The binder, a nanobody, covers a patch of β-strands and glycine-rich loops on a DUF4189 domain-containing protein from Mycobacterium. The strands carry a tryptophan, a histidine, a tyrosine and several aliphatic residues, while the loops offer backbone groups and small polar side chains.

Target sequence: MPLHSAEAHTHKPVAHADQGSIAVVRPVPPSTRYGAIAVADNGAIGKAWRHRSRTDADQAALRQCGSPGCKVVSRFIGCGAVAHDGSVYHGGIGSTRPAAEQNAMTRLGGGWIVTWACN

Starting nanobody: QVQLVESGGGLVQAGGSLRLSCAASGYTSSIKAMGWFRQAPGKEREGVAAMILRNDITLYADSVKGRFTISRDKGKNTVYLQMDSLKPEDTATYYCAAKLDRGFGTAGYHWGQGTQVTVSS

Computed backbone of the complex, before any changes:
Amino acid sequence: MPLHSAEAHTHKPVAHADQGSIAVVRPVPPSTRYGAIAVADNGAIGKAWRHRSRTDADQAALRQCGSPGCKVVSRFIGCGAVAHDGSVYHGGIGSTRPAAEQNAMTRLGGGWIVTWACN
Amino acid sequence: QVQLVESGGGLVQAGGSLRLSCAASGYTSSIKAMGWFRQAPGKEREGVAAMILRNDITLYADSVKGRFTISRDKGKNTVYLQMDSLKPEDTATYYCAAKLDRGFGTAGYHWGQGTQVTVSS
């Protein structure tokens, strides 16, 4: 489920076209999208993706998590994942879901994937 | 020392159910979590389900959510895995595992000997 802020994307802010000449198309920088996953020790989970800023992603994930003790454990541009090894949560990131999941697991691949999200 | 004793494996038709159990004995006060991993021939061992003993939080692989349920006896270090709606791809050796209070990831796990689950089509 995508968590979109209401994107007032406007538009294209790039000023264009001079009179009587070939319009100069400026490359629009890629809009980086941000995601975050938050967890608490009581098992609460919040996930956010496709936000326009790191701060918005973190706050959305914390709001969805909704418990005292929620903290963001994965901050991602591609994909994020969270694993639990029986003692603590581990956050991970990667360009794909499998990469994020492997990053979240410890060196020996231990633990269980709790959740994941991608932008 | 911790010892893990598994039971409940067997042969079952697709769509059927099995219940695995795992009892921990020995120095069990150090156990933080108990659960199940599985390994099919030619595949890497994967986590199936676990329970965090201090607060009973349960963890499941995506492939088993909604079909498998981990539970435990209160006051004992015994966990159960109820496996419903079994599919041939669930065929594997299932290992009980106990996470002790040391090591990261699976380095801190104590493992049972494994029990075979075979799901026929």
């Amino acid at each position: 489920m995508p968590l979109h802020s209401a994107e007032a994307h406007t538009h294209k802010p790039v000023a264009h076209a001079d009179q009587g000449s070939i319009a100069v198309v400026r490359p629009v920088p890629p809009s980086t999208r941000y995601g975050a996953i938050a967890v608490a020790d009581n098992g609460a989970i919040g996930k956010a993706w496709r936000h326009r800023s790191r701060t918005d992603a973190d706050q959305a994930a914390l709001r969805q998590c909704g418990s005292p003790g929620c903290k963001v454990v994965s901050r991602f541009i591609g994909c994020g994942a969270v694993a639990h090894d029986g003692s603590v949560y581990h956050g991970g990131i990667g360009s794909t879901r499998p990469a994020a999941e492997q990053n979240a697991m410890t060196r020996l691949g231990g633990g269980w994937i709790v959740t994941w999200a991608c932008n | 020392q911790v010892q893990l004793v598994e039971s409940g494996g067997g042969l079952v038709q697709a769509g059927g159910s099995l219940r695995l159990s795992c009892a921990a004995s020995g120095y069990t006060s150090s156990i933080k979590a108990m659960g199940w991993f599985r390994q099919a021939p030619g595949k890497e061992r994967e986590g199936v389900a676990a329970m965090i003993l201090r607060n009973d939080i349960t963890l499941y692989a995506d492939s088993v959510k909604g079909r498998f349920t981990i539970s435990r006896d209160k006051g004992k270090n015994t966990v159960y895995l109820q496996m419903d709606s079994l599919k041939p791809e669930d065929t594997a050796t299932y290992y009980c595992a106990a996470k002790l209070d040391r090591g990261f990831g699976t380095a801190g796990y104590h493992w049972g000997q494994g029990t075979q689950v075979t799901v026929s089509s």

Residues are numbered sequentially along each chain, not by an antibody scheme. Every structure and every effect on binding described here is computed rather than measured. Each step makes one or more substitutions in the best design so far.

## Step 1: positions 50 and 109

What does A50→E/Y109→N do to the starting nanobody, where A50 in CDR2 and Y109 in CDR3 both lie against the target's W112, and Y109 hydrogen-bonds to the backbone of target D85?

The pair is predicted to be deleterious and is dropped. No reliable pose emerges. Polar side chains probably make poor neighbors for the tryptophan ring, though either substitution could be responsible.

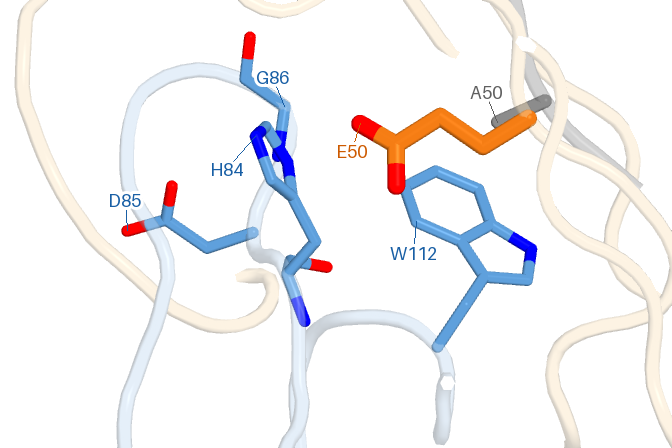
A50→E, laid onto the earlier pose, with the old side chain gray, the new one orange and target H84, D85, G86 and W112 blue. Only one of the repeated predictions is pictured each time, with dashes for its possible hydrogen bonds; the text counts only contacts that most of the models share.

## Step 2: positions 55 and 57

In CDR2, N55 hydrogen-bonds to the backbone of target D41, and I57 rests on target N42. How does N55→T/I57→E fare?

It comes out behind in the prediction, with no dependable placement on the target. Threonine may not reach the backbone, or glutamate may be repelled by D41.

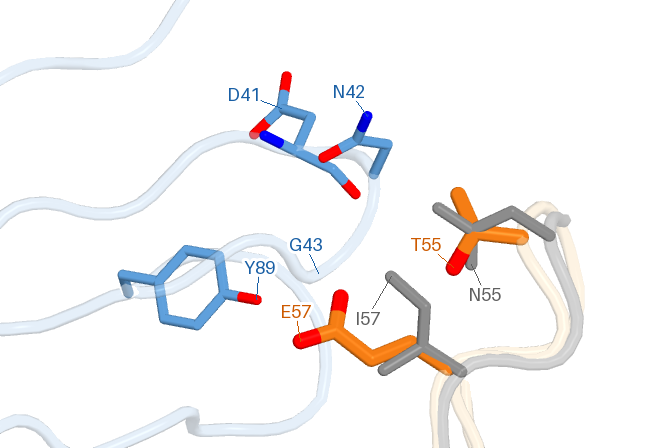
N55→T/I57→E, laid onto the earlier pose, near target D41, N42, G43 and Y89.

## Step 3: position 57

What if I57→T alone changes the side chain resting on target N42?

The effect is predicted to be neutral, and the starting design stays. T57 only grazes target G43, which suggests that the N42 contact contributes little in this design.

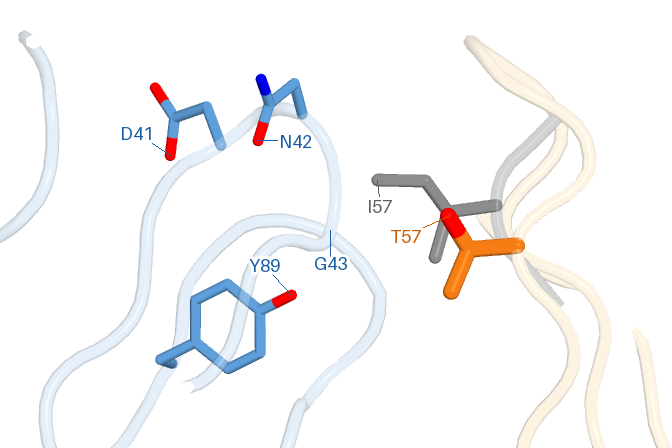
I57→T beside target D41, N42, G43 and Y89.

## Step 4: position 52

I52 in CDR2 sits against target H84 and G86. What follows from I52→P?

Predicted binding is weaker, and the complex becomes uncertain. Proline restricts the backbone and lacks an amide hydrogen, so it may distort CDR2.

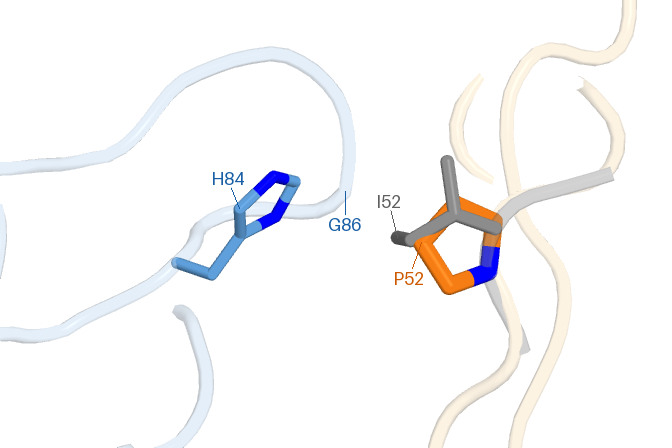
I52→P, laid onto the earlier pose, near target H84 and G86.

## Step 5: position 50

What happens when A50→S adds a hydroxyl to the binder's methyl group facing target W112?

The substitution is computed to be unfavorable and leaves no trustworthy pose. Even a small polar group seems unwelcome here, in line with the glutamate of step 1.

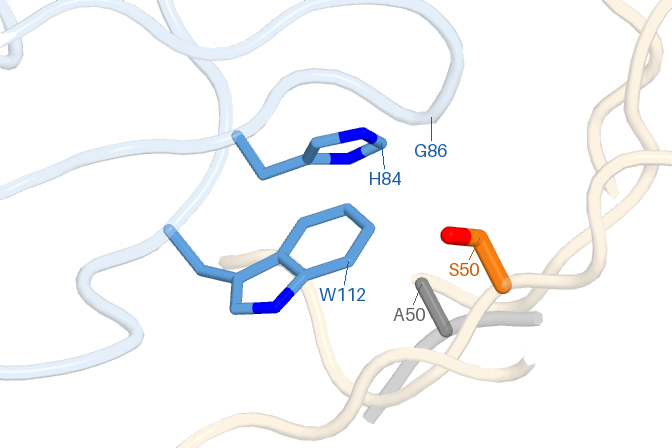
A50→S beside target H84, G86 and W112.

## Step 6: positions 107 and 109

In CDR3, A107 has no lasting target contact, while Y109 touches target W112 and bonds to the D85 backbone. What does A107→S/Y109→L do?

Predicted binding is far stronger, making this the best design so far. The nanobody shifts: its L109 lies against target G110 and W112, its L59 reaches target V114, and S107 remains free. Leucine's nonpolar fit may outweigh the lost hydrogen bond, although the two substitutions are not tested separately.

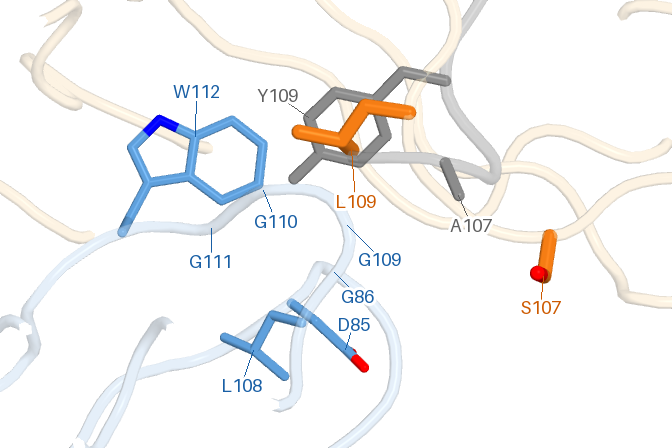
A107→S/Y109→L near target D85, G86, G110 and W112.

## Step 7: position 57

With the new CDR3 in place, the binder's I57 still rests on target N42. How does I57→T fare here?

It is expected to reduce affinity, so isoleucine stays. T57 holds no consistent contact, the pose moves, and the binder loses both N55's bond to target D41 and D62's salt bridge to target R97. A nonpolar residue at 57 may help seat CDR2 in this pose. Compared with step 3, this shows that a substitution's effect can depend on its background.

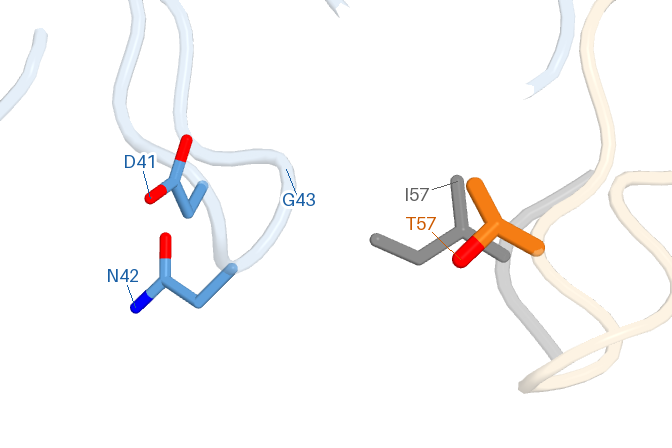
I57→T beside target D41, N42 and G43.

## Step 8: positions 32 and 109

K32 in CDR1 brushes target G86 and S87, and the binder's L109 covers target G110 and W112. What comes of K32→I/L109→S?

The pair is predicted to be strongly deleterious, and no convincing complex forms. Losing leucine's nonpolar cover of the tryptophan is a likely cause, but position 32 may contribute.

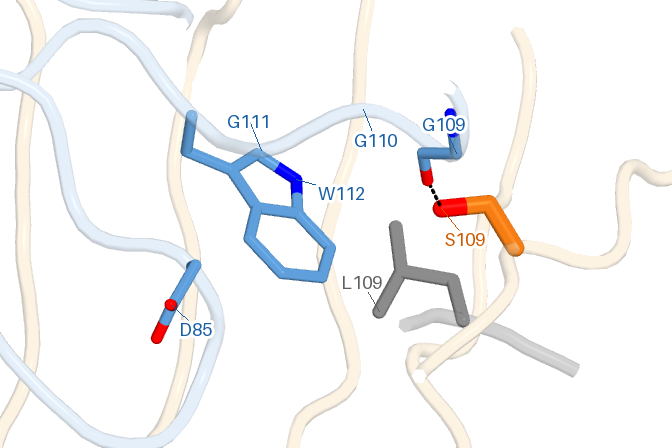
L109→S near target D85, G110 and W112.

## Step 9: position 59

What does L59→A do by shortening the CDR2 side chain that leans on target V114?

It comes out far behind in the prediction, without a settled pose. Alanine is presumably too short to maintain the hydrophobic contact with this strand.

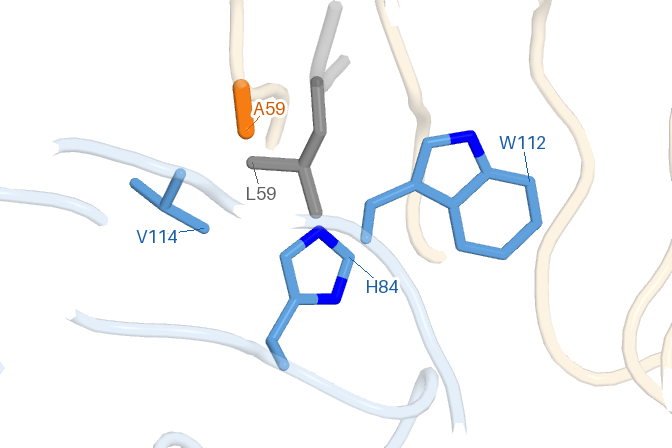
L59→A beside target H84, W112 and V114.

## Step 10: positions 32 and 57

The binder's K32 skims target G86 and S87, and its I57 lies on target N42. What is the effect of K32→L/I57→V?

The pair is expected to enhance affinity and is carried forward. L32 settles on G86 and V57 keeps the N42 contact. As the pose shifts, binder K99 trades packing on target D85 for a hydrogen bond to its backbone, and binder D62 loses its salt bridge to target R97. Leucine may suit the exposed glycine better than charged lysine does, but the credit cannot be divided.

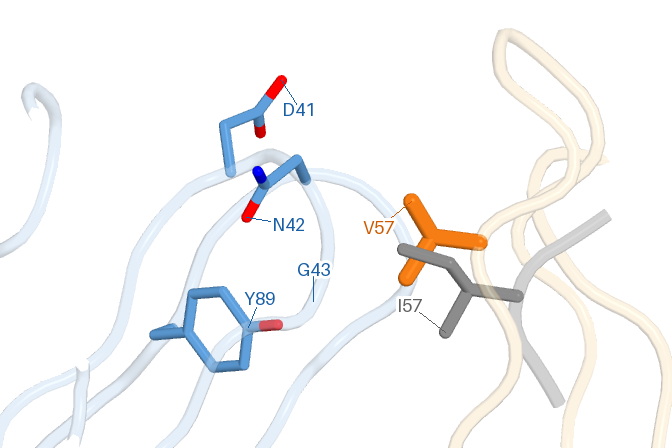
I57→V beside target D41, N42, G43 and Y89.

## Step 11: position 33

A33 in CDR1 now touches target W112. What happens with the larger side chain of A33→L?

Predicted binding is weaker, and alanine stays. L33 reaches target D85, G86 and W112, and binder K99 adds packing on target G109 and G110, while binder I52 leaves G86. These contacts do not readily explain the result, though crowding is possible.

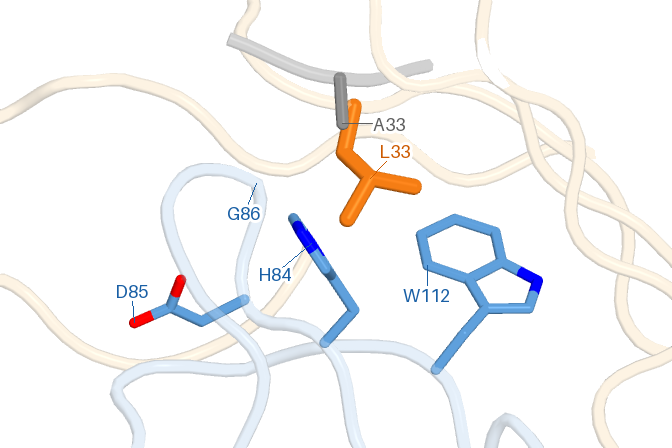
A33→L beside target H84, D85, G86 and W112.

## Step 12: position 58

What does T58→G do at a CDR2 position with no regular target contact?

It is predicted to be beneficial and joins the best design so far. G58 has no regular contact either, but the framework's D62 now leans on target T115. Any effect is probably indirect, perhaps through glycine letting the neighboring backbone adjust.

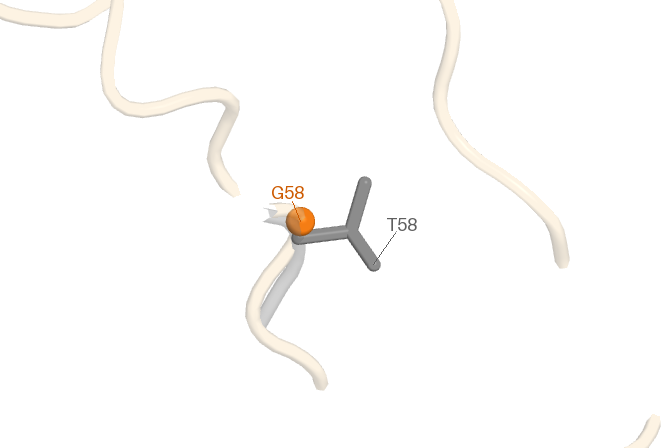
T58→G, with no target residue close enough to be drawn.

## Step 13: positions 106 and 108

In CDR3, T106 has no stable partner, and G108 shares a backbone-to-backbone hydrogen bond with target G109. How does T106→S/G108→E compare?

It comes out level in the prediction and is not kept. S106 stays unengaged and E108 only skims G109, so that hydrogen bond appears dispensable.

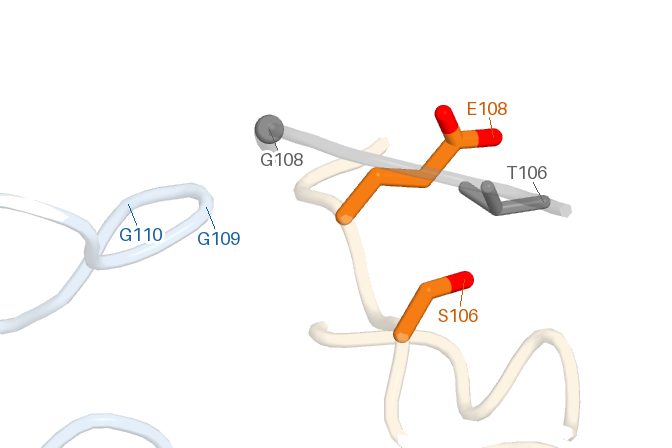
T106→S/G108→E near target G109 and G110.

## Step 14: position 55

What follows when N55→I replaces the binder's amide that bonds to the backbone of target D41?

The substitution is computed to be highly unfavorable. I55 scarcely reaches D41, and the neighboring binder residue R54 loses its bond to the backbone of target S87. Isoleucine's side chain cannot hydrogen-bond, so this end of CDR2 probably loses an anchor.

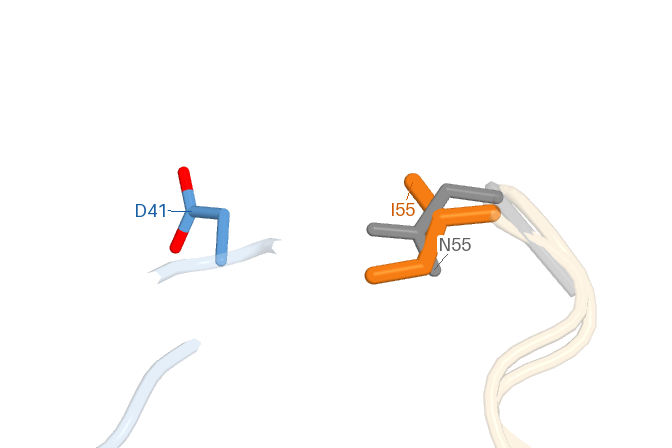
N55→I beside target D41.

## Step 15: positions 29 and 52

S29 in CDR1 makes no sustained contact, while the binder's I52 meets target H84 and G86. What does S29→D/I52→V change?

Predicted binding is about the same, and neither substitution is adopted. D29 remains unengaged, and V52 keeps H84 but loses G86. A smaller branched side chain seems sufficient.

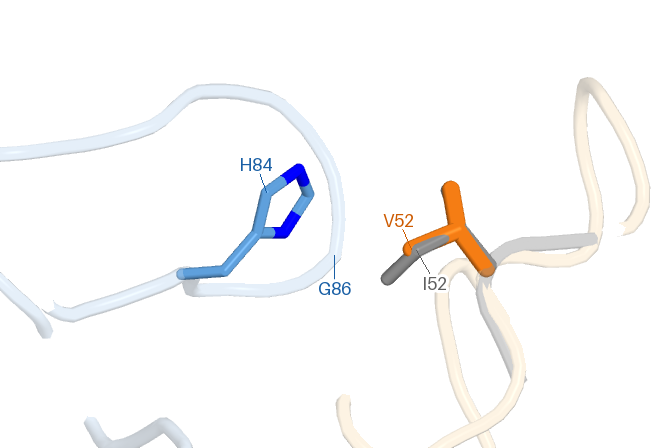
I52→V beside target H84 and G86.

## Step 16: position 108

What about G108→H, at the binder glycine whose backbone bonds to target G109?

It is predicted to be neutral, so glycine remains. H108 only brushes G109. Binder K65 gains a bond to the backbone of target V114 and binder K99 meets target W112, while binder R54 loses its bond to target S87. The gains and losses may cancel.

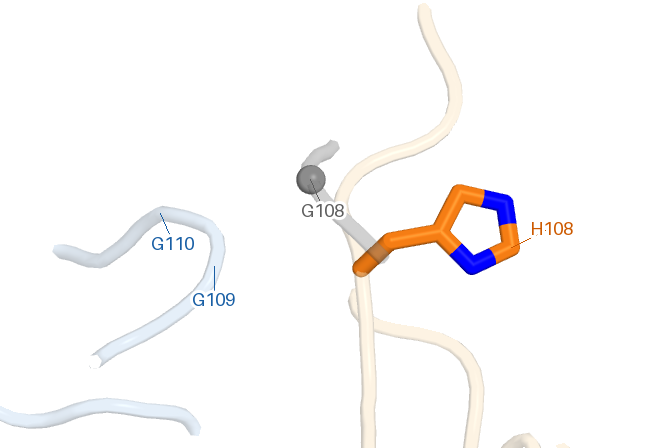
G108→H near target G109 and G110.

## Step 17: positions 35 and 57

G35 in CDR1 lightly touches target W112, and the binder's V57 rests on target N42. How does G35→A/V57→E turn out?

It is expected to reduce affinity sharply, and the binding mode becomes unclear. As in step 2, glutamate would sit near the target's acidic D41, but the added methyl at 35 might also crowd W112.

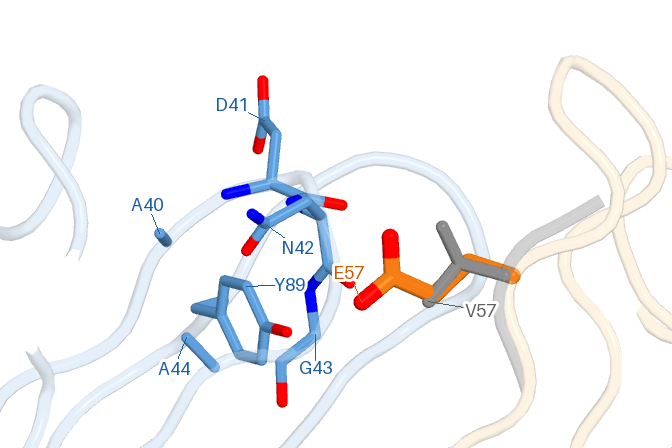
V57→E, laid onto the earlier pose, near target D41, N42, G43 and Y89.

## Step 18: positions 32 and 59

The binder's L32 covers target G86, and its L59 fits among target H84, Y89 and V114. What results from L32→H/L59→W?

Predicted binding is far weaker, with no reliable pose. Tryptophan may be too bulky for the space leucine fills, and the more polar histidine could share the blame.

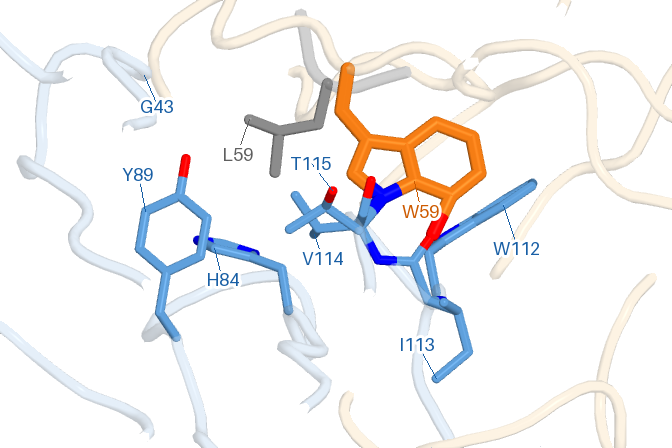
L59→W among target H84, Y89, W112 and V114.

## Step 19: position 52

What does I52→V do by itself, at the CDR2 residue lying against target H84 and G86?

Predicted binding is essentially unchanged, and isoleucine is retained. V52 again touches only H84, suggesting that this position's contact with G86 matters little.

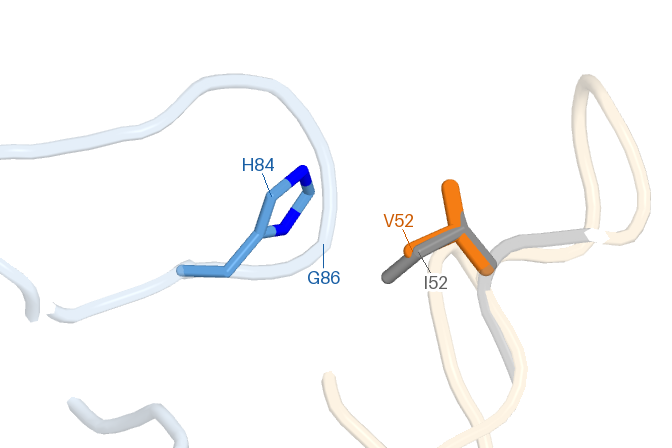
I52→V beside target H84 and G86.

## The resulting design

The overall best is the design from step 12, carrying K32→L/I57→V/T58→G/A107→S/Y109→L. It comes out far ahead of the start in the prediction, and its interface is modelled with confidence.

Final nanobody: QVQLVESGGGLVQAGGSLRLSCAASGYTSSILAMGWFRQAPGKEREGVAAMILRNDVGLYADSVKGRFTISRDKGKNTVYLQMDSLKPEDTATYYCAAKLDRGFGTSGLHWGQGTQVTVSS

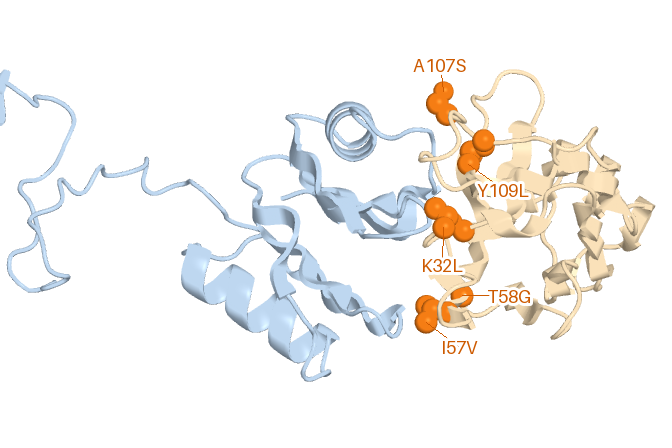
The final complex, with the target pale blue, the binder pale orange and the side chains that differ from the start as orange spheres.

## What this target wants

The predictions favor a nonpolar surround for the target's W112, supplied by the binder's A33, F37, A50 and L109. Alanine is preferred to leucine at 33 and to serine at 50. Leucine at 109 belongs to the largest gain, whereas pairs placing asparagine or serine there fall behind.

Nearby, they favor medium-sized aliphatic side chains on the binder: leucine at 59 against target H84, Y89 and V114, isoleucine or valine at 52 against H84, and valine or isoleucine at 57 against N42. Leucine at 32, over target G86, is supported only as part of a pair, while glycine at 58 helps without a steady contact of its own.

Among polar contacts, the bond from binder N55 to the target's D41 backbone has the clearest support. Binder R54 and K99 also bond to the target's loop backbones but are untested, and position 108 tolerates glutamate or histidine. The predictions argue against proline at 52, isoleucine at 55 and alanine at 59 and, from paired substitutions only, against glutamate at 50 or 57 and tryptophan at 59.